Mutating a minibinder against a coral rho guanine nucleotide exchange factor

The surface covered by the binder was mostly helical, mixed hydrophobic and charged side chains, and ran on into a serine-rich loop. It belonged to rho guanine nucleotide exchange factor 6-like isoform X1 from Acropora digitifera. All structures and binding outcomes described here were computed, and none was measured.

The target sequence, possibly a single domain of the protein, was: MGLKPRQIVSWFVALGLLEQHQDTNDLELDSFLLDILKDGSLLCRLLNRLKPSTINKIYQERVTEEQRADNITSFLRACQELQLKDDEIFCPTDLDSPESFPRVLQTLDSLENVATGLCNILIETCSDKKSSSYKSIKTQPNQINFAKLSPT

The starting design, a helical minibinder of 87 residues, was: LREAARRALRAIRNMTNAEGYYEAVDELREWRRFLREAEAAGADPDVIEDYRWELRLSKQQLKAAVQDLIEANPDSEEADFLRSLLQ

Co-folded model of the target and the binder:
Amino acid sequence: MGLKPRQIVSWFVALGLLEQHQDTNDLELDSFLLDILKDGSLLCRLLNRLKPSTINKIYQERVTEEQRADNITSFLRACQELQLKDDEIFCPTDLDSPESFPRVLQTLDSLENVATGLCNILIETCSDKKSSSYKSIKTQPNQINFAKLSPT
Amino acid sequence: LREAARRALRAIRNMTNAEGYYEAVDELREWRRFLREAEAAGADPDVIEDYRWELRLSKQQLKAAVQDLIEANPDSEEADFLRSLLQ
């Protein structure tokens, strides 16, 4: 069983792609998700948050039908480049109806699984128990370009 | 490697606009704690799974916060190093 619609919304919020929770009940989440995904721009932005510079051109704001097709094509092509299997990737018409939404969810679920990005090194910065430095830094957030000394 | 983690911490400390990163670290630590406590208490499997999802989200949010930090400080060796870690 893959990700549920509410989890997809939370995922998009965590990635900064969607603002904090709308007051949307669970029964309306499918149509909400299809609506925000339909022009393809959010899907392309998702890929760029998972792996920067994956999609070079994203059409946004008042997207024409041709631009929509380009967004969706770019997204689906990038999914193949990220090694998603063909049977995990939805087709463009799946964005047009609620009956096809499970296919869209399957692709998003597969993307979330492929999103390698648990950079263990960054996670280790949190596991390093120098926790007192967190509180200190929060109170003194300055010092621009202070140490351009050496990366060695 | 712990040396790379120390270098990443040093890089982030030297960059401006890092508040989002430190908030993400705080949330990651809280979800680790919540999950540990729930597992120790033998909480319902559905609760454990929900907490595992939140922990997974907090890790991705941390990565996103580092990406935002890099974009705010794009022309530095610190940013170049952090980019190499996000692959």

The binder's third helix supplied most of the starting interface, reaching from target W11 and E112 to R49, L122 and I123. Its second helix lay against target C126, S127 and Y134. Each variant was made from the best design so far, called the reference, and compared with it.

The first variant carried W to Y at position 53, in the third helix, and was predicted to bind far more weakly than the reference. The tryptophan had rested against target L3, Q7, W11 and E112. With tyrosine, the binder could not be placed reliably, so its contacts were unknown. A single ring may have been too small to span this patch.

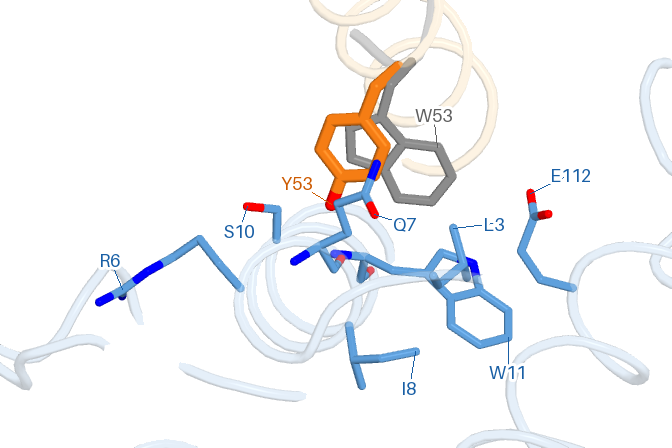
W to Y at position 53, with the variant laid onto the earlier pose, showing the old side chain in gray, the new one in orange and target residues including L3, Q7, W11 and E112 in blue. In every panel, a dashed line is a polar contact in that particular model; the text goes by what most predictions agree on, which may be fewer bonds.

With Q to M at position 60 in place, predicted binding fell. This third-helix glutamine had lain against target W11 and hydrogen-bonded to both W11 and E112. Methionine only grazed W11, L15, E112 and T116, and the binder shifted. The flexible side chain apparently gave up hydrogen bonds without packing closely enough to repay the loss.

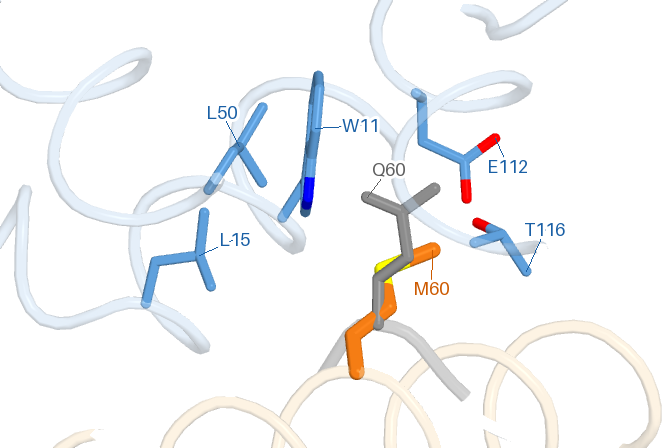
Q to M at position 60, with target W11, L15, L50, E112 and T116.

With the reference as the baseline, R to H at position 56 sharply lowered predicted affinity. From the third helix, arginine had formed a salt bridge with target E112 and a hydrogen bond to N113. Histidine hydrogen-bonded to E112 and T116 in a shifted pose. Being shorter and mostly uncharged, it probably could not make up for the lost charge pairing.

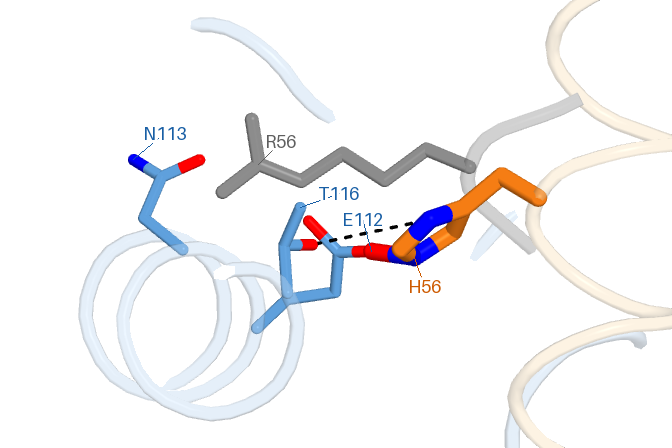
R to H at position 56, with target E112, N113 and T116.

Once the binder acquired K to H at position 63, the complex was predicted to be more stable. Histidine preserved the lysine's hydrogen bond from the third helix to the backbone of target L50, and added packing against L50, C119 and L122. A compact ring seemed to suit these nonpolar neighbors better than a charged chain, although the pose also moved. This variant became the reference.

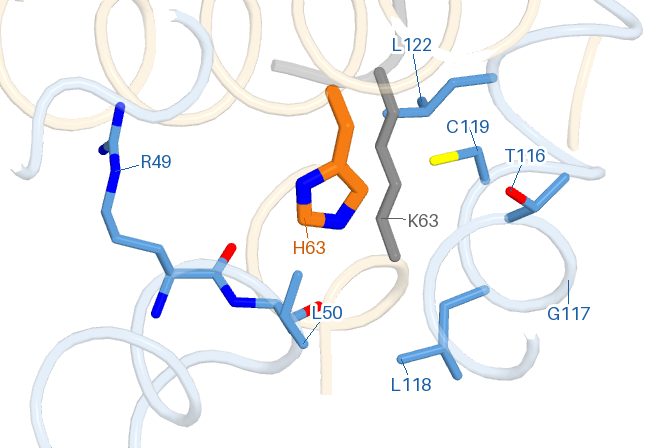
K to H at position 63, with target residues including L50, C119 and L122.

The binder was altered by D to E at position 68, and its modelled grip on the target loosened. Both acids formed a salt bridge from the third helix to target R49. However, the pose shifted, and packing was lost between binder H63 and target L50 and between binder Q67 and target R49. Accommodating the longer side chain may have disturbed its neighbors.

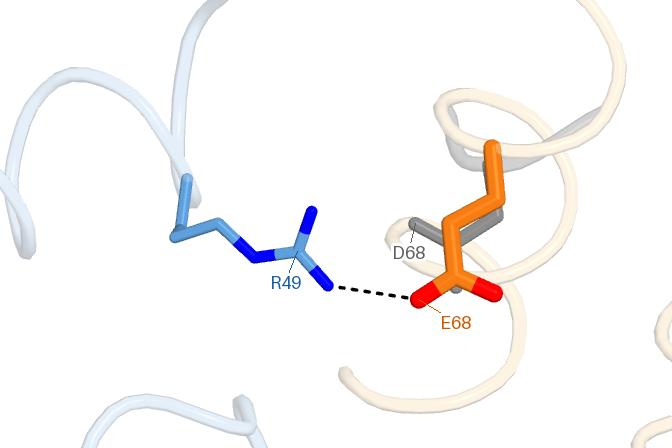
D to E at position 68, with target R49.

As for E to R at position 27, in the second helix, the binder ended up binding better in the prediction. Glutamate had made no lasting contact, and arginine only brushed target F146. Elsewhere, binder Q67 regained a hydrogen bond to the backbone of target R49. These small changes did not clearly explain the gain. The mutation joined H63 in the reference.

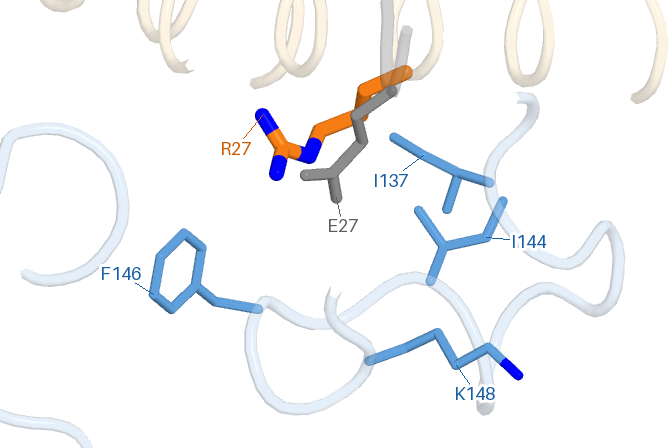
E to R at position 27, with target I137, I144, F146 and K148.

The next variant combined A to L at position 5, Y to H at position 21 and W to H at position 53, and was predicted to bind far more weakly than the reference. In the first helix, A5 had touched target E124, while Y21 in the second had hydrogen-bonded to target T125, and W53 had covered the patch around target W11. No reliable placement emerged for the variant. Losing the tryptophan was a plausible cause, given the earlier tyrosine result, but the three effects could not be separated.

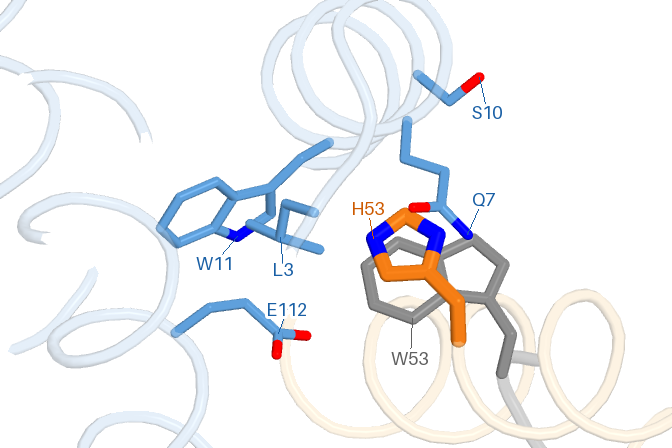
W to H at position 53, with target L3, Q7, S10, W11 and E112.

With L to F at position 9, R to G at position 27 and Q to N at position 61 in place, predicted binding fell steeply. In the first helix, F9 settled against target T125, which leucine had only skimmed. G27 lost the light contact with target F146, and N61, in the third helix, scarcely reached target A14, where glutamine had packed. Glycine might also have destabilized the second helix, but no single mutation could be blamed.

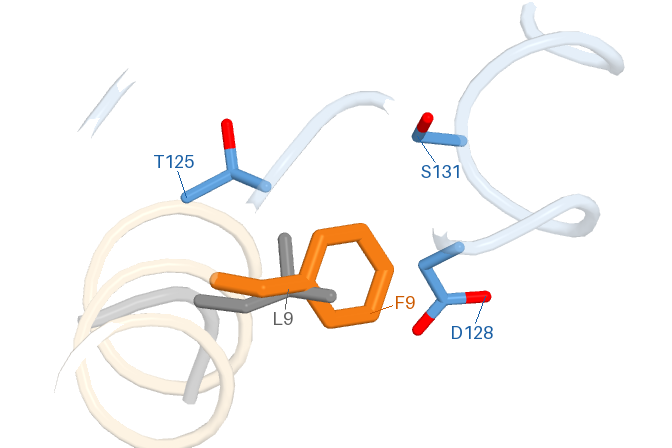
L to F at position 9, with target T125, D128 and S131.

Relative to the reference, R to L at position 13 lowered computed affinity. The arginine, in the first helix, had formed a salt bridge with target D128, whereas leucine found no steady partner. The binder shifted and lost contacts with target I121, E124 and T125, suggesting that the charge pair had helped hold this side in position.

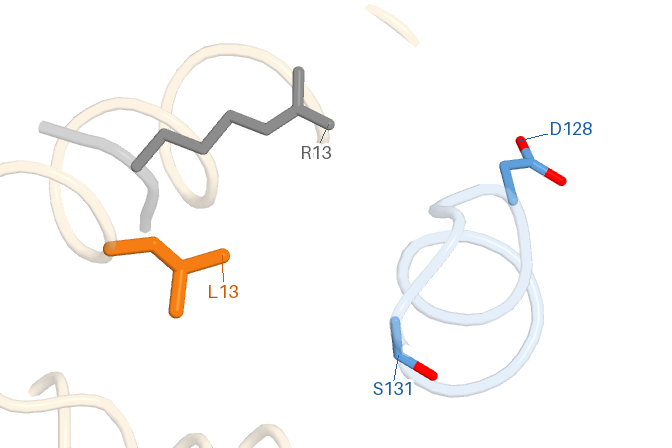
R to L at position 13, with target D128 and S131.

When the binder acquired Y to I at position 21, the modelled complex became less stable. Tyrosine's hydrogen bond to target T125 disappeared, and isoleucine made no consistent contact in its place. Some packing on target I121, L122 and E124 was also lost as the pose moved. Isoleucine probably lacked the reach and the polar tip useful here.

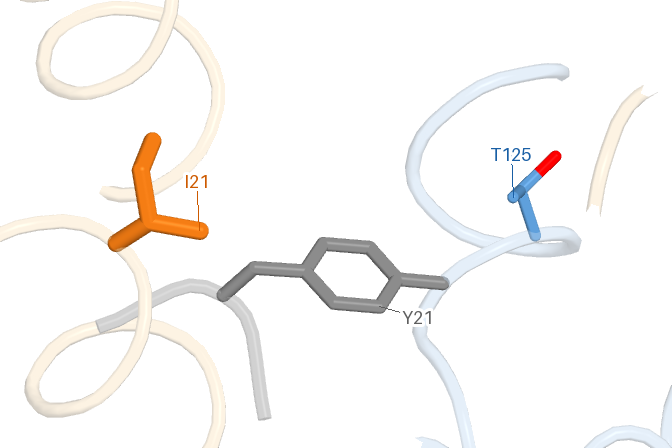
Y to I at position 21, with target T125.

The binder was altered by L to Y at position 85, in the fourth helix, and its predicted grip stayed about as it was. Leucine had leaned on target I121, and tyrosine leaned on the adjacent L122 in a shifted pose. This hydrophobic stretch appeared to accept either side chain, and the reference kept leucine.

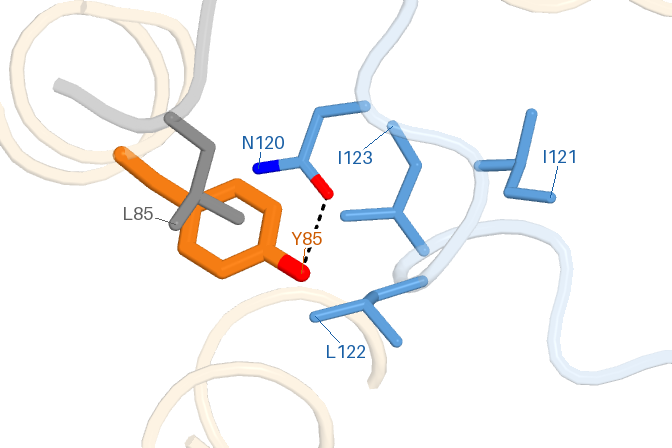
L to Y at position 85, with target N120, I121, L122 and I123.

As for Y to L at position 21, the binder was predicted to bind worse. Leucine met target F146 in an altered pose, but the hydrogen bond to T125 was gone, along with some packing on target I123, E124 and C126. Since leucine suits helices well and still lost ground, as isoleucine had, the likelier problem was the missing ring or hydroxyl.

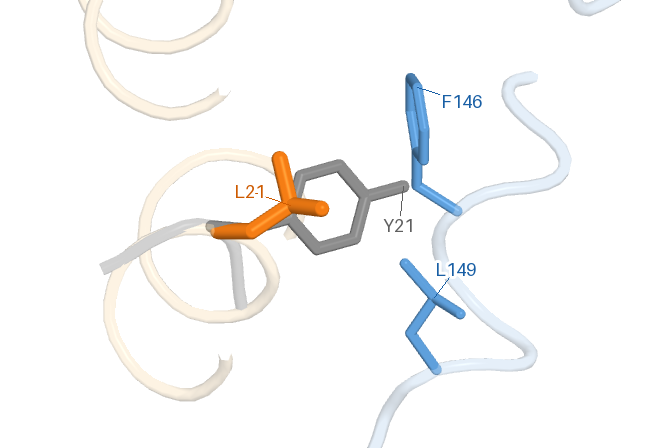
Y to L at position 21, with the old binder laid onto the new pose beside target F146 and L149.

A variant carrying Q to F at position 60 was predicted to bind more strongly than the reference. Phenylalanine gave up the hydrogen bonds to target W11 and E112 but nestled among W11, L50, E112, A115 and T116. Methionine had weakened an earlier reference in the prediction, so hydrophobicity alone seemed insufficient. A broad, rigid ring probably filled the site well enough to outweigh the lost bonds. F60 was carried forward.

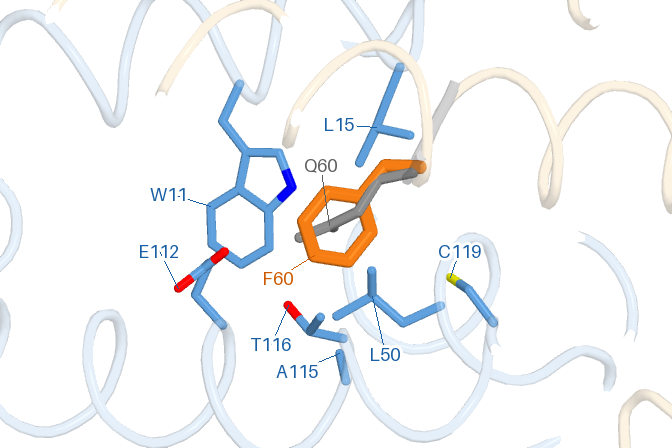
Q to F at position 60, with target residues including W11, L50, E112, A115 and T116.

With Q to E at position 61 in place, computed binding stayed roughly level. Glutamate still lay against target A14 but lost the hydrogen bond to its backbone, as expected of a side chain without a donor. Binder H63 gained hydrogen bonds to the backbone of target R49 and L50, which may have compensated. The reference retained glutamine.

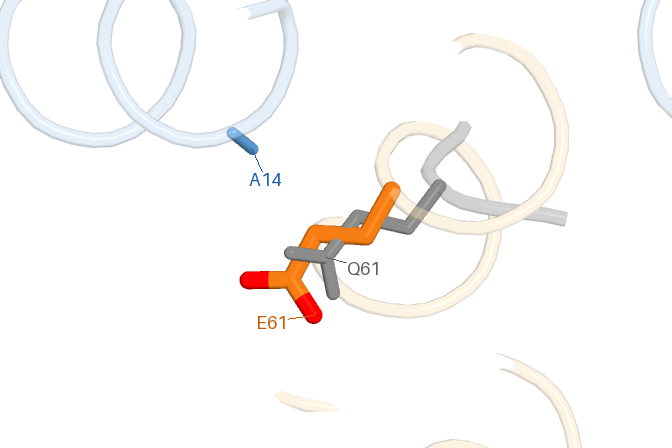
Q to E at position 61, with target A14.

Compared with the reference, K to A at position 59 kept predicted affinity near baseline. Both residues touched target I123 from the third helix, although the pose shifted. The lysine's charge and long chain therefore seemed to contribute little. The mutation was not adopted.

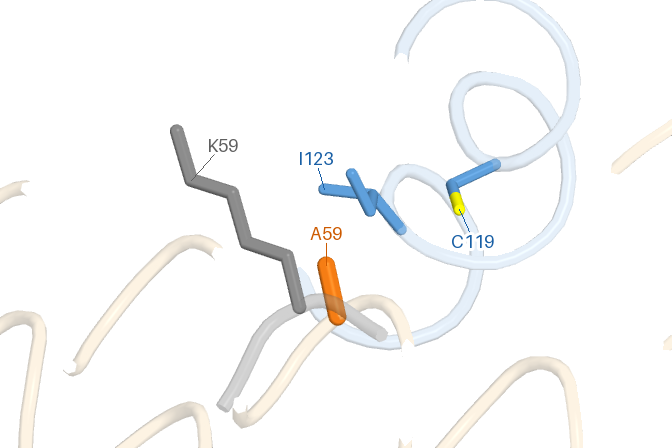
K to A at position 59, with target C119 and I123.

Once the binder acquired T to E at position 16, V to A at position 25 and E to Y at position 30, the complex was expected to be more stable. Position 16, in a loop, had no steady target contact before or after. In the second helix, A25 only grazed target C126, where valine had packed. E30 had hardly reached target T139, whereas Y30 hydrogen-bonded to it and lay against Y134 and S136. The pose shifted, bringing binder D26, R27 and L28 against target S132, Y134 and I123, respectively. A closer fit along the target loop was a plausible explanation, though no mutation was tested alone. All three entered the reference.

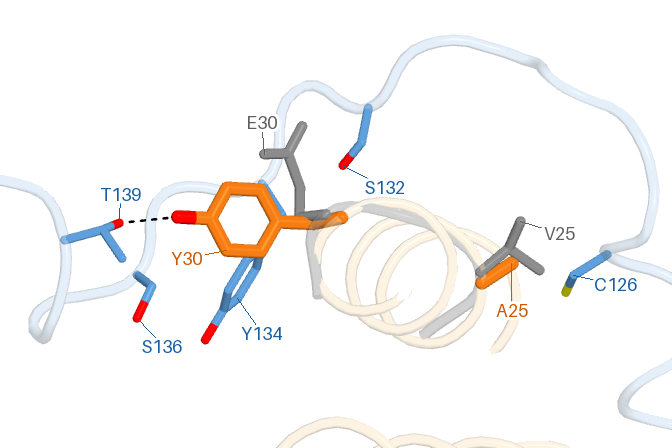
E to Y at position 30 and V to A at position 25, with the old binder laid onto the new pose beside target C126, S132, Y134, S136 and T139.

A variant with Y to F at position 30 was predicted to bind about as strongly as the reference. Removing the hydroxyl cost the hydrogen bond to target T139 and the contact with S136, but the ring packed against Y134 and T139. That hydrogen bond thus appeared dispensable. Tyrosine stayed in the reference.

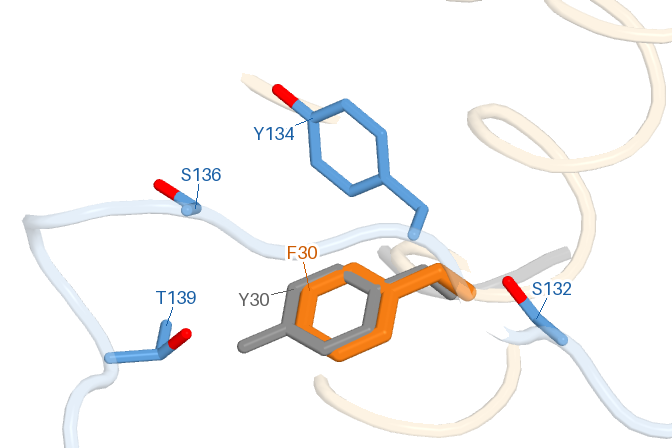
Y to F at position 30, with target S132, Y134, S136 and T139.

With L to S at position 62 in place, modelled binding fell. This third-helix leucine had pressed against target L122 and C126, while serine made no lasting contact. The binder shifted, and its D26 and R27 lost their contacts with target S132 and Y134. A small polar residue probably left the hydrophobic patch poorly covered, and leucine was retained.

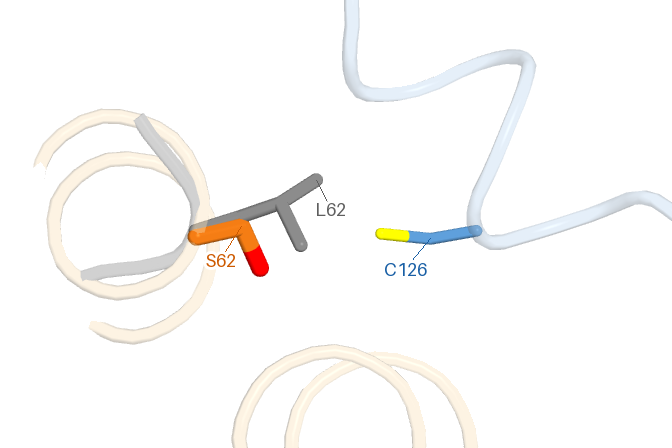
L to S at position 62, with the old binder laid onto the new pose beside target C126.

The best design overall carried T to E at position 16, V to A at position 25, E to R at position 27, E to Y at position 30, Q to F at position 60 and K to H at position 63. It was predicted to bind far better than the starting design, and its interface was modelled with confidence.

Its sequence was: LREAARRALRAIRNMENAEGYYEAADRLRYWRRFLREAEAAGADPDVIEDYRWELRLSKFQLHAAVQDLIEANPDSEEADFLRSLLQ

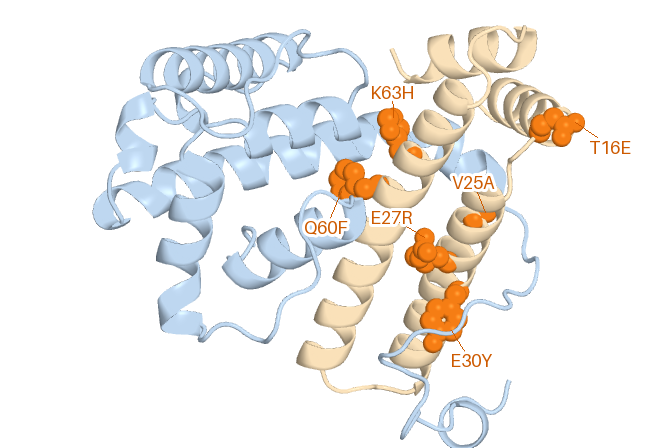
The whole final complex, with the target in pale blue, the binder in pale orange and the side chains that differ from the start as orange spheres.

Taken together, the predictions favored an interface built on the binder's third helix. They preferred tryptophan at position 53 over the patch around target W11, arginine at 56 beside target E112, and phenylalanine at 60 among target W11, L50 and A115. Farther along, they favored leucine at 62 and histidine at 63 against the nonpolar surface of target C119, L122 and C126, and the shorter acid, aspartate, at 68 opposite target R49.

Outside that helix, they favored arginine at 13, which had paired with target D128, and tyrosine at 21 reaching target T125. Arginine at 27 helped for unclear reasons. Either tyrosine or phenylalanine served at 30 against target Y134, although a gain was seen only together with binder E16 and A25. Positions 59, 61 and 85 tolerated alanine, glutamate and tyrosine, respectively. The changes to avoid, according to the predictions, were a smaller ring at 53, loss of the arginine at 13 or 56, an aliphatic residue at 21, methionine at 60, a small polar residue at 62 and a longer acid at 68.